# Editing a minibinder against FAD:protein FMN transferase

The starting design is a 71-residue minibinder that meets its target, an FAD:protein FMN transferase from Eubacteriales, with a helix and the edge of a sheet. All structures and binding effects here come from computation, and none is an experimental finding.

Target sequence: MKIDLGAIAKGYTADAVVEVLRENGVKSAIIDLGGNVFAIGNKPDGNAWKIGIQDPFDQRGKIVGVIEVKDKSIVTSGIYERFIEKDGKKYHHILSPFNGYPYDNEIAGVTIISDKSIDGDALSTAVFSKGLKGGMESVEKIKDIEAIFITKNKDVYITSGLKNNFTITKDEFKLIN

Starting design: MKLSEEERFEEELRRFLRESEKLTEFTRRNLKAFRDNNLESLVEEVEVDGKRYVLKFKVEDGAIFATLYEV

The predicted pose of the binder on its target:
């Protein structure tokens, strides 16, 4: 297994920025490095940060649900769709590292909630390779880490620690568990 | 000079670490400036490795609120 620096670079950088902010007394912050979100503390008004979970089928920033977090990293990975248009038809090249590789499973997107952003980068790759059942089982075994899985059929699965914290906001998606 | 695969990986790692340090030092410098000058708000932009970032600091209820996001 090769280490892909591109897969962990955003997480490493997010964690480094978080460290600088915390060391200098910043108690409320949001960092968004293009899919790696870190929420420090609560919002200035004292309420928890509400973080939208990105729709893996729509690259225009649409969300399928929200969670509330404090002092957590939220890393979303999913099918990255590109296409070539020829003669009025779209030909899809999926350039997601998950769909461009020999992974043939039902996962369209995964979100990892963790204490460190770099762990979210690493785990998102690992759970994609294990598929939905294997990925869910693996994350359930890890203390202080949770995950949201979105399938190609638009079913949503969450790990047990997210019960009563995840709210679907887009009608075509269903929370299954 | 022809580089081995191991040497190319090490060069990529050094580049990645330097670019990560640029963003963290950008954040550190601006937070220091924000506090040292008793500013109420600050908005700064930086480009690192072809990616653009907006850093904001703001005082809310006596505490510093920060955002950093890739544009």
């Amino acid at each position: 297994m090769k280490i892909d620096l591109g897969a962990i670079a955003k997480g490493y950088t997010a964690d480094a920025v978080v460290e600088v902010l915390r060391e200098n007394g910043v108690k409320s912050a949001i960092i968004d490095l293009g899919g790696n979100v870190f929420a420090i503390g609560n919002k200035p008004d004292g309420n928890a940060w509400k973080i939208g979970i990105q729709d893996p089928f729509d690259q225009r920033g649409k969300i399928v649900g929200v969670i509330e977090v404090k002092d957590k990293s939220i890393v979303t990975s999913g099918i990255y769709e590109r296409f070539i248009e020829k003669d009025g038809k779209k030909y899809h090249h999926i350039l997601s590292p998950f769909n461009g590789y020999p992974y043939d499973n039902e996962i369209a997107g995964v979100t990892i909630i963790s204490d460190k952003s770099i762990d979210g980068d690493a785990l998102s790759t690992a759970v994609f390779s294990k598929g939905l059942k294997g990925g869910m089982e693996s994350v359930e075994k890890i203390k202080d880490i949770e995950a949201i899985f979105i399938t190609k059929n638009k079913d949503v699965y969450i790990t047990s620690g997210l019960k009563n914290n995840f709210t679907i906001t887009k009608d075509e998606f269903k929370l299954i568990n | 000079m022809k580089l081995s695969e191991e040497e190319r990986f090490e060069e990529e790692l050094r580049r990645f670490l330097r670019e990560s340090e640029k963003l963290t030092e950008f954040t550190r410098r601006n937070l220091k400036a924000f506090r040292d000058n008793n500013l109420e708000s600050l908005v700064e932009e930086v480009e690192v490795d072809g990616k653009r970032y907006v850093l904001k600091f703001k005082v809310e209820d006596g505490a510093i609120f920060a955002t950093l996001y890739e544009v």

The binder's first helix lies along the target's helical surface, from Leu5 to Asn24. Its third strand pairs with a target strand: binder Ala66 makes backbone hydrogen bonds to target Ser28 and Ile30, and binder Leu68 to target Ile30 and Asp32.

Each mutant is made from, and compared with, the incumbent, the best design so far. Edits always refer to binder residues.

## Mutant 1

What happens when Arg35, in the first helix, changes to Asn?

Result: The mutant ranks about the same, and the incumbent stays. Arg35 hydrogen-bonds to the backbone of target Asn24, which the shorter Asn hardly reaches. Binder Ser20 gains packing against target Thr13. The lost bond appears dispensable.

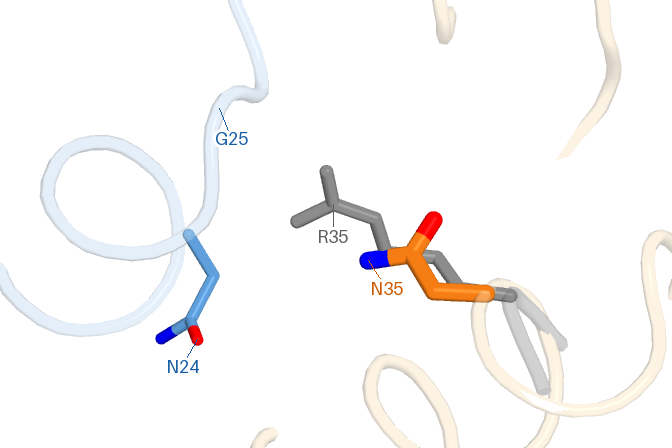
Arg35 to Asn beside target Asn24 and Gly25, with the old side chain gray, the new one orange and target residues blue. Here and below, any dashes link polar atoms that lie close in one sampled model; the text follows the consensus of the predictions, so the two can differ.

## Mutant 2

How does the first helix respond to Glu5 to Tyr and Phe9 to Trp?

Result: Predicted affinity is essentially unchanged, so neither edit is kept. Tyr rests against target Lys2, which Glu only grazes, while Trp contacts target Ile3 in place of Phe's partner, Leu5. The larger rings find new partners without net benefit.

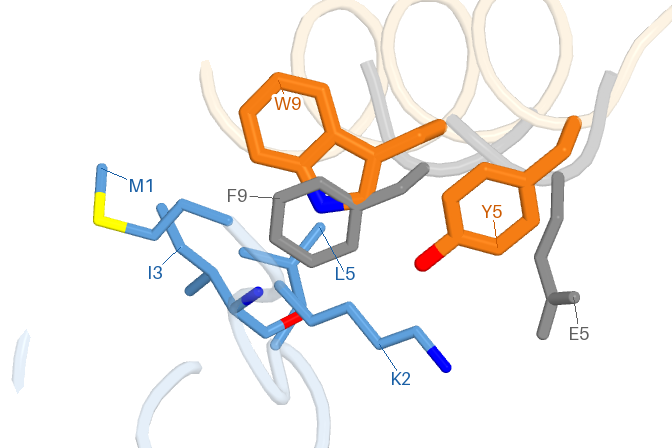
Glu5 to Tyr and Phe9 to Trp near target Met1, Lys2, Ile3 and Leu5.

## Mutant 3

What follows from Leu68 to Lys and Tyr69 to Leu, both in the third strand?

Result: This is a poorer predicted binder, and it is set aside. Leu68 nestles against target Val17, Ile31 and Leu33. Lys keeps only Leu33 of these and loses the backbone bond to target Ile30. Position 69 loses its faint contact with target Asp32, and the pose shifts. Placing a charge in a hydrophobic patch is the likely cost, though the edits are not separated.

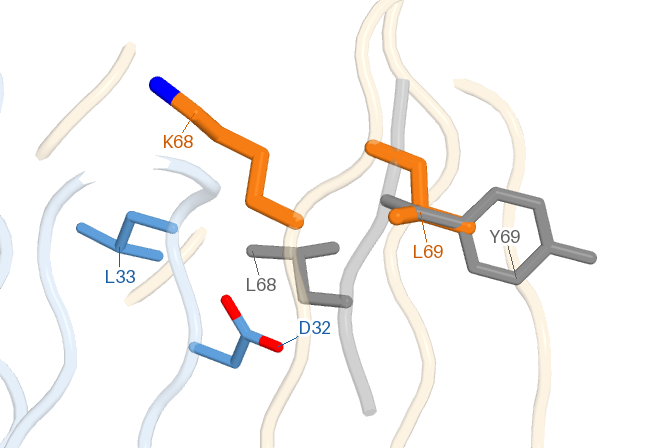
Leu68 to Lys and Tyr69 to Leu near target Asp32 and Leu33, with the old binder laid onto the new pose.

## Mutant 4

What is the effect of Lys51 to Gln, in the second strand?

Result: The ranking holds level and the edit is dropped. Lys51 only brushes target Lys10, and Gln has no lasting contact. Removing a positive charge near another could help in principle, but these two probably interact too little.

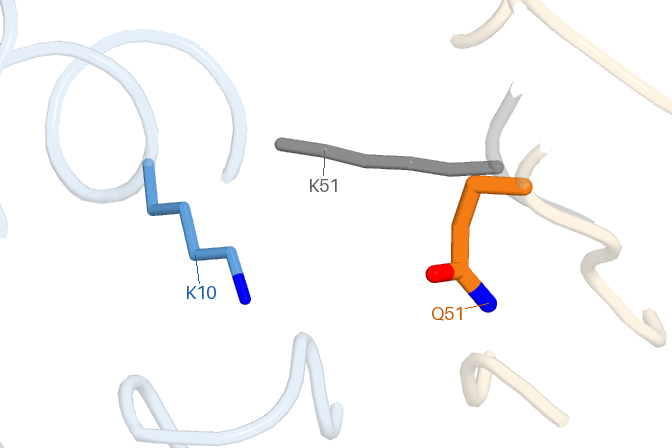
Lys51 to Gln near target Lys10.

## Mutant 5

How does the design fare with Glu21 to Asn and Thr27 to Val, in the first helix?

Result: Predicted affinity rises, and both edits enter the incumbent. Position 21 has no stable target contact either way. Position 27 meets target Leu21 both before and after, although binder Ala66 loses touch with that leucine. Val swaps Thr's hydroxyl for a methyl group, which plausibly suits a hydrophobic neighbour, but the gain belongs to the pair.

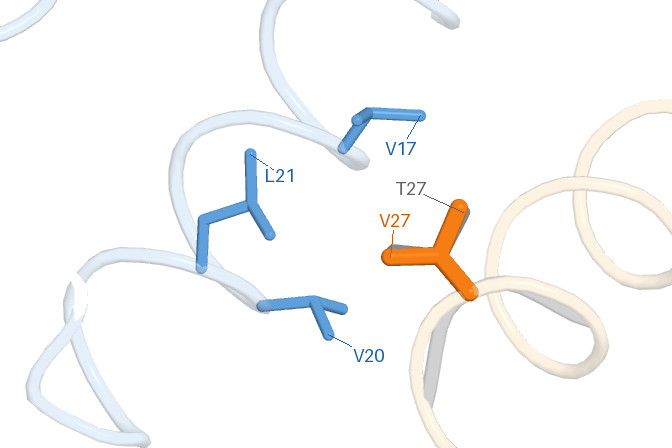
Thr27 to Val beside target Val17, Val20 and Leu21.

## Mutant 6

What does Glu70 to Met do at the end of the third strand?

Result: Predicted binding scarcely changes, and Glu stays. Met retains the backbone bond to target Asp32 and the packing against Leu33, but gives up a hydrogen bond to the backbone of target Gly34. That bond seems to contribute little.

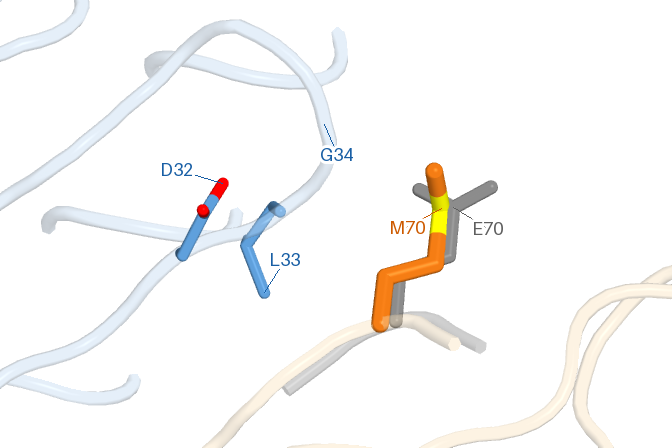
Glu70 to Met beside target Asp32, Leu33 and Gly34.

## Mutant 7

Where do Phe9 to Leu and Thr24 to Tyr, in the first helix, leave the design?

Result: It ranks worse, so both edits are discarded. Leu still touches target Leu5, as Phe does. Position 24 moves from target Ala16 and Val17 to Ala16 and Val20. Tyr may be too bulky between the helices, or Leu may cover less surface than Phe; this mutant cannot distinguish the two.

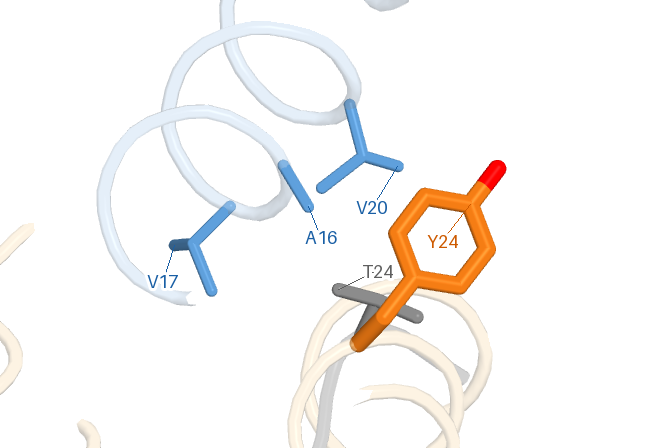
Thr24 to Tyr beside target Ala16, Val17 and Val20.

## Mutant 8

What comes of Val27 to Pro, in the first helix, with Lys51 to Ala, in the second strand?

Result: The mutant is a far poorer predicted binder and is rejected. It cannot be placed reliably on the target, so its contacts are unknown. In the incumbent, Val27 sits against target Leu21 and Lys51 just grazes target Lys10. Proline is the likelier cause, since it lacks the backbone NH a helix needs and position 51 has already tolerated Gln.

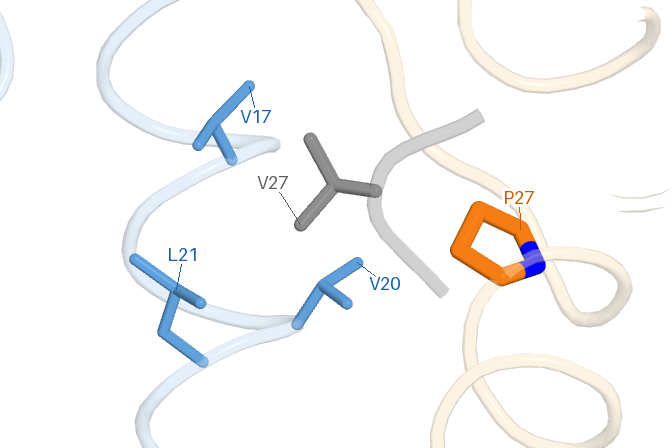
Val27 to Pro near target Val17, Val20 and Leu21, with the mutant laid onto the earlier design's pose.

## Mutant 9

What if Glu70 is shortened to Asp?

Result: The two rank about equally, and the incumbent stands. Asp preserves the contacts with target Asp32, Leu33 and Gly34. It also brings its negative charge close to that of Asp32, with no evident net penalty.

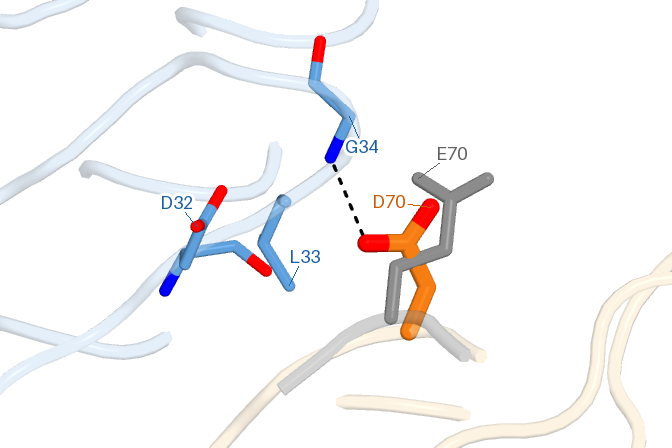
Glu70 to Asp beside target Asp32, Leu33 and Gly34.

## Mutant 10

How does Thr24 to Ile, on its own, affect the design?

Result: This is a better predicted binder and becomes the incumbent. Thr touches target Ala16 and Val17, whereas Ile settles against Ala16 alone. Binder Leu31 gains target Leu21, while binder Leu23 and Phe65 lose target Val17 and Ala29, respectively. The gain probably reflects chemistry more than added contact: Ile offers a nonpolar surface without Thr's hydroxyl or Tyr's bulk.

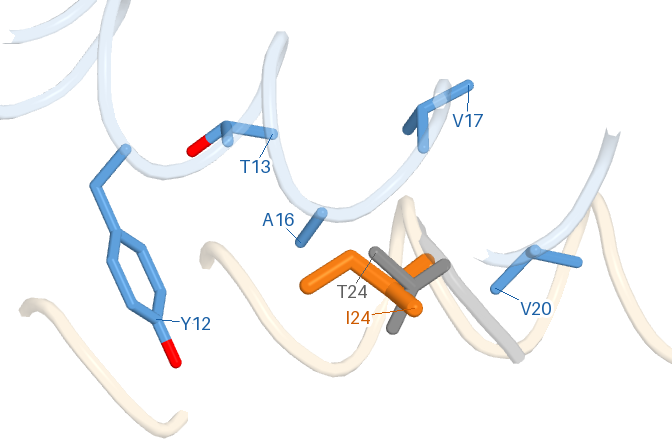
Thr24 to Ile among target Tyr12, Thr13, Ala16, Val17 and Val20.

## Mutant 11

What happens with Asp61 to Pro, in the loop before the third strand?

Result: Predicted affinity falls, and Asp is retained. Neither residue holds a target contact, and binder Tyr69 even gains packing with target Ile30 and Asp32, so contacts do not explain the loss. Proline may strain the turn leading into the pairing strand.

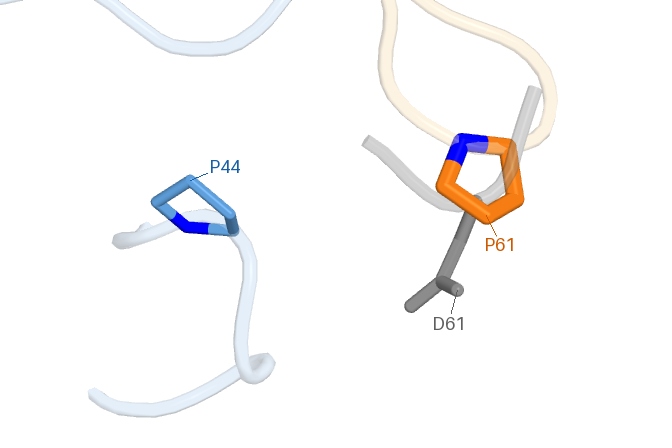
Asp61 to Pro near target Pro44.

## Mutant 12

What is the combined effect of Ser20 to Ala, in the first helix, and Glu70 to Ser?

Result: The mutant ranks about level and is not adopted. Ala stays against target Tyr12 but cannot make Ser20's hydrogen bond to target Thr13, and binder Leu23 also loses Thr13. Ser70 keeps target Asp32 and Leu33 and adds a bond to the Gly34 backbone. Both positions seem tolerant, unless the effects cancel.

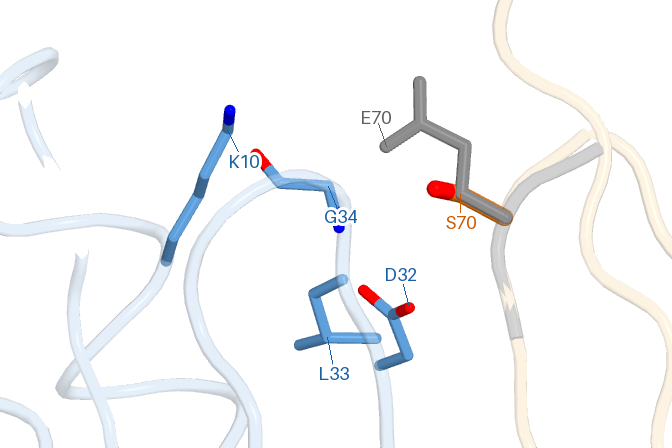
Glu70 to Ser near target Lys10, Asp32, Leu33 and Gly34.

## Mutant 13

How does the first helix take Leu23 to Ala?

Result: The mutant ranks worse, so Leu remains. Leu23 presses against target Thr13, which Ala can hardly reach. The smaller side chain probably leaves a gap in the packing.

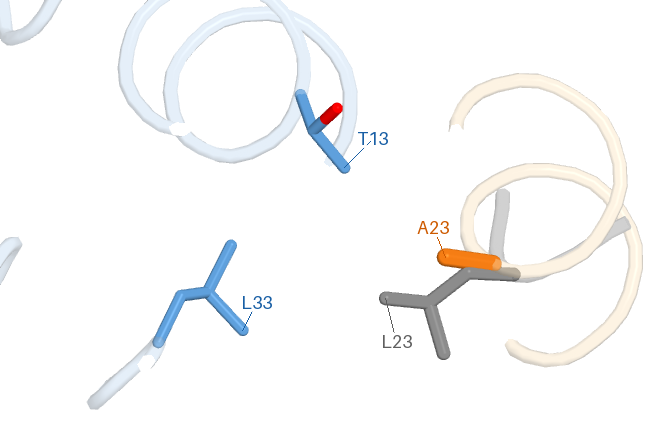
Leu23 to Ala near target Thr13 and Leu33.

## Mutant 14

What does Ala66 to Leu do within the third strand?

Result: Predicted affinity rises, making this the new incumbent. Ala contributes backbone bonds to target Ser28 and Ile30. Leu bonds instead to Ile30 and Asp32, and fits its side chain against target Leu21 and Ile31. The pose shifts, with position 66 taking over the pairing formerly held by binder Leu68.

The helix adjusts too. Binder Glu12 and Phe16 reach target Leu5, and binder Arg28 forms a salt bridge with target Glu23. Binder Phe16, Leu23 and Val27 lose target Tyr12, Thr13 and Leu21, respectively. Better hydrophobic filling is a reasonable explanation, though the wider rearrangement may share the credit.

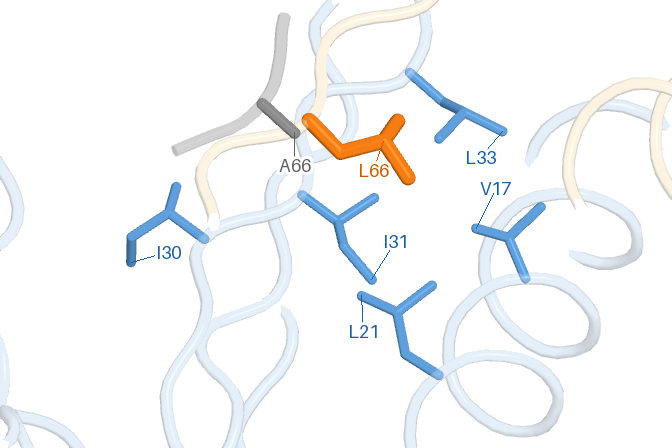
Ala66 to Leu among target Val17, Leu21, Ile30, Ile31 and Leu33, with the old binder laid onto the new pose.

## Mutant 15

What follows from Glu44 to Arg, in the first strand?

Result: Predicted affinity stays much the same, and the edit is left out. Neither side chain engages the target, which probably explains why reversing the charge matters so little.

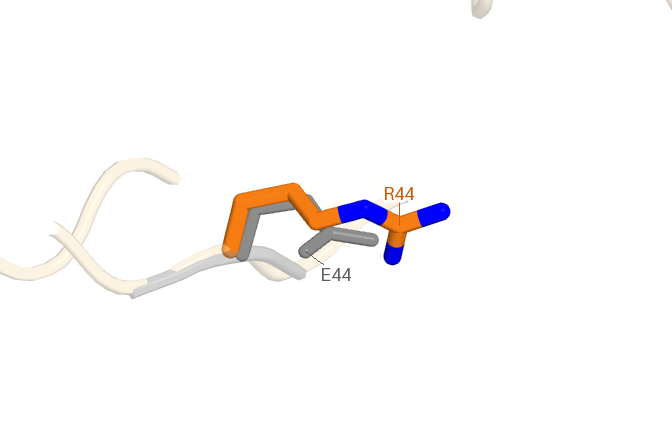
Glu44 to Arg, with no target residue close enough to be drawn.

## What the target asks of a binder

The best design is mutant 14, carrying Glu21 to Asn, Thr24 to Ile, Thr27 to Val and Ala66 to Leu. It ranks far better than the start, and its interface is predicted with confidence.

Final design: MKLSEEERFEEELRRFLRESNKLIEFVRRNLKAFRDNNLESLVEEVEVDGKRYVLKFKVEDGAIFLTLYEV

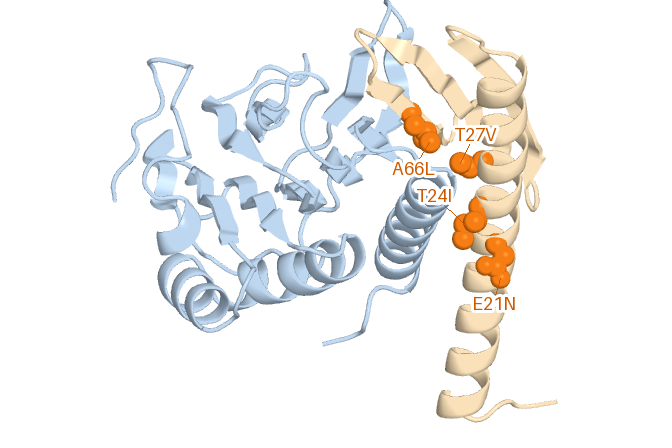
The final complex, with the target pale blue, the binder pale orange and side chains that differ from the start as orange spheres.

The predictions favor a strand that pairs with the target's exposed strand edge, here binder Ile64, Leu66 and Leu68 bonding along target Ser28 to Gly34. Its side chains should be hydrophobic, with Leu66 reaching target Leu21 and Ile31, Leu68 meeting target Leu33, and Phe65 covering target Ile30 and Trp49.

On the helix, they favor medium-sized nonpolar residues: binder Ile24, Val27 and Leu31 cover target Ala16, Val17, Val20 and Leu21. Binder Phe9, Phe16 and Leu17 extend the packing toward target Leu5 and Tyr12, and binder Arg28 complements target Glu23. The tested edits at binder positions 35, 44 and 70, and Gln at 51, make little difference.

The predictions argue against Pro61 and, at least in the earlier pose, Ala23. Pro27, Lys68 and Tyr24 are also best avoided, although each appears only alongside another edit.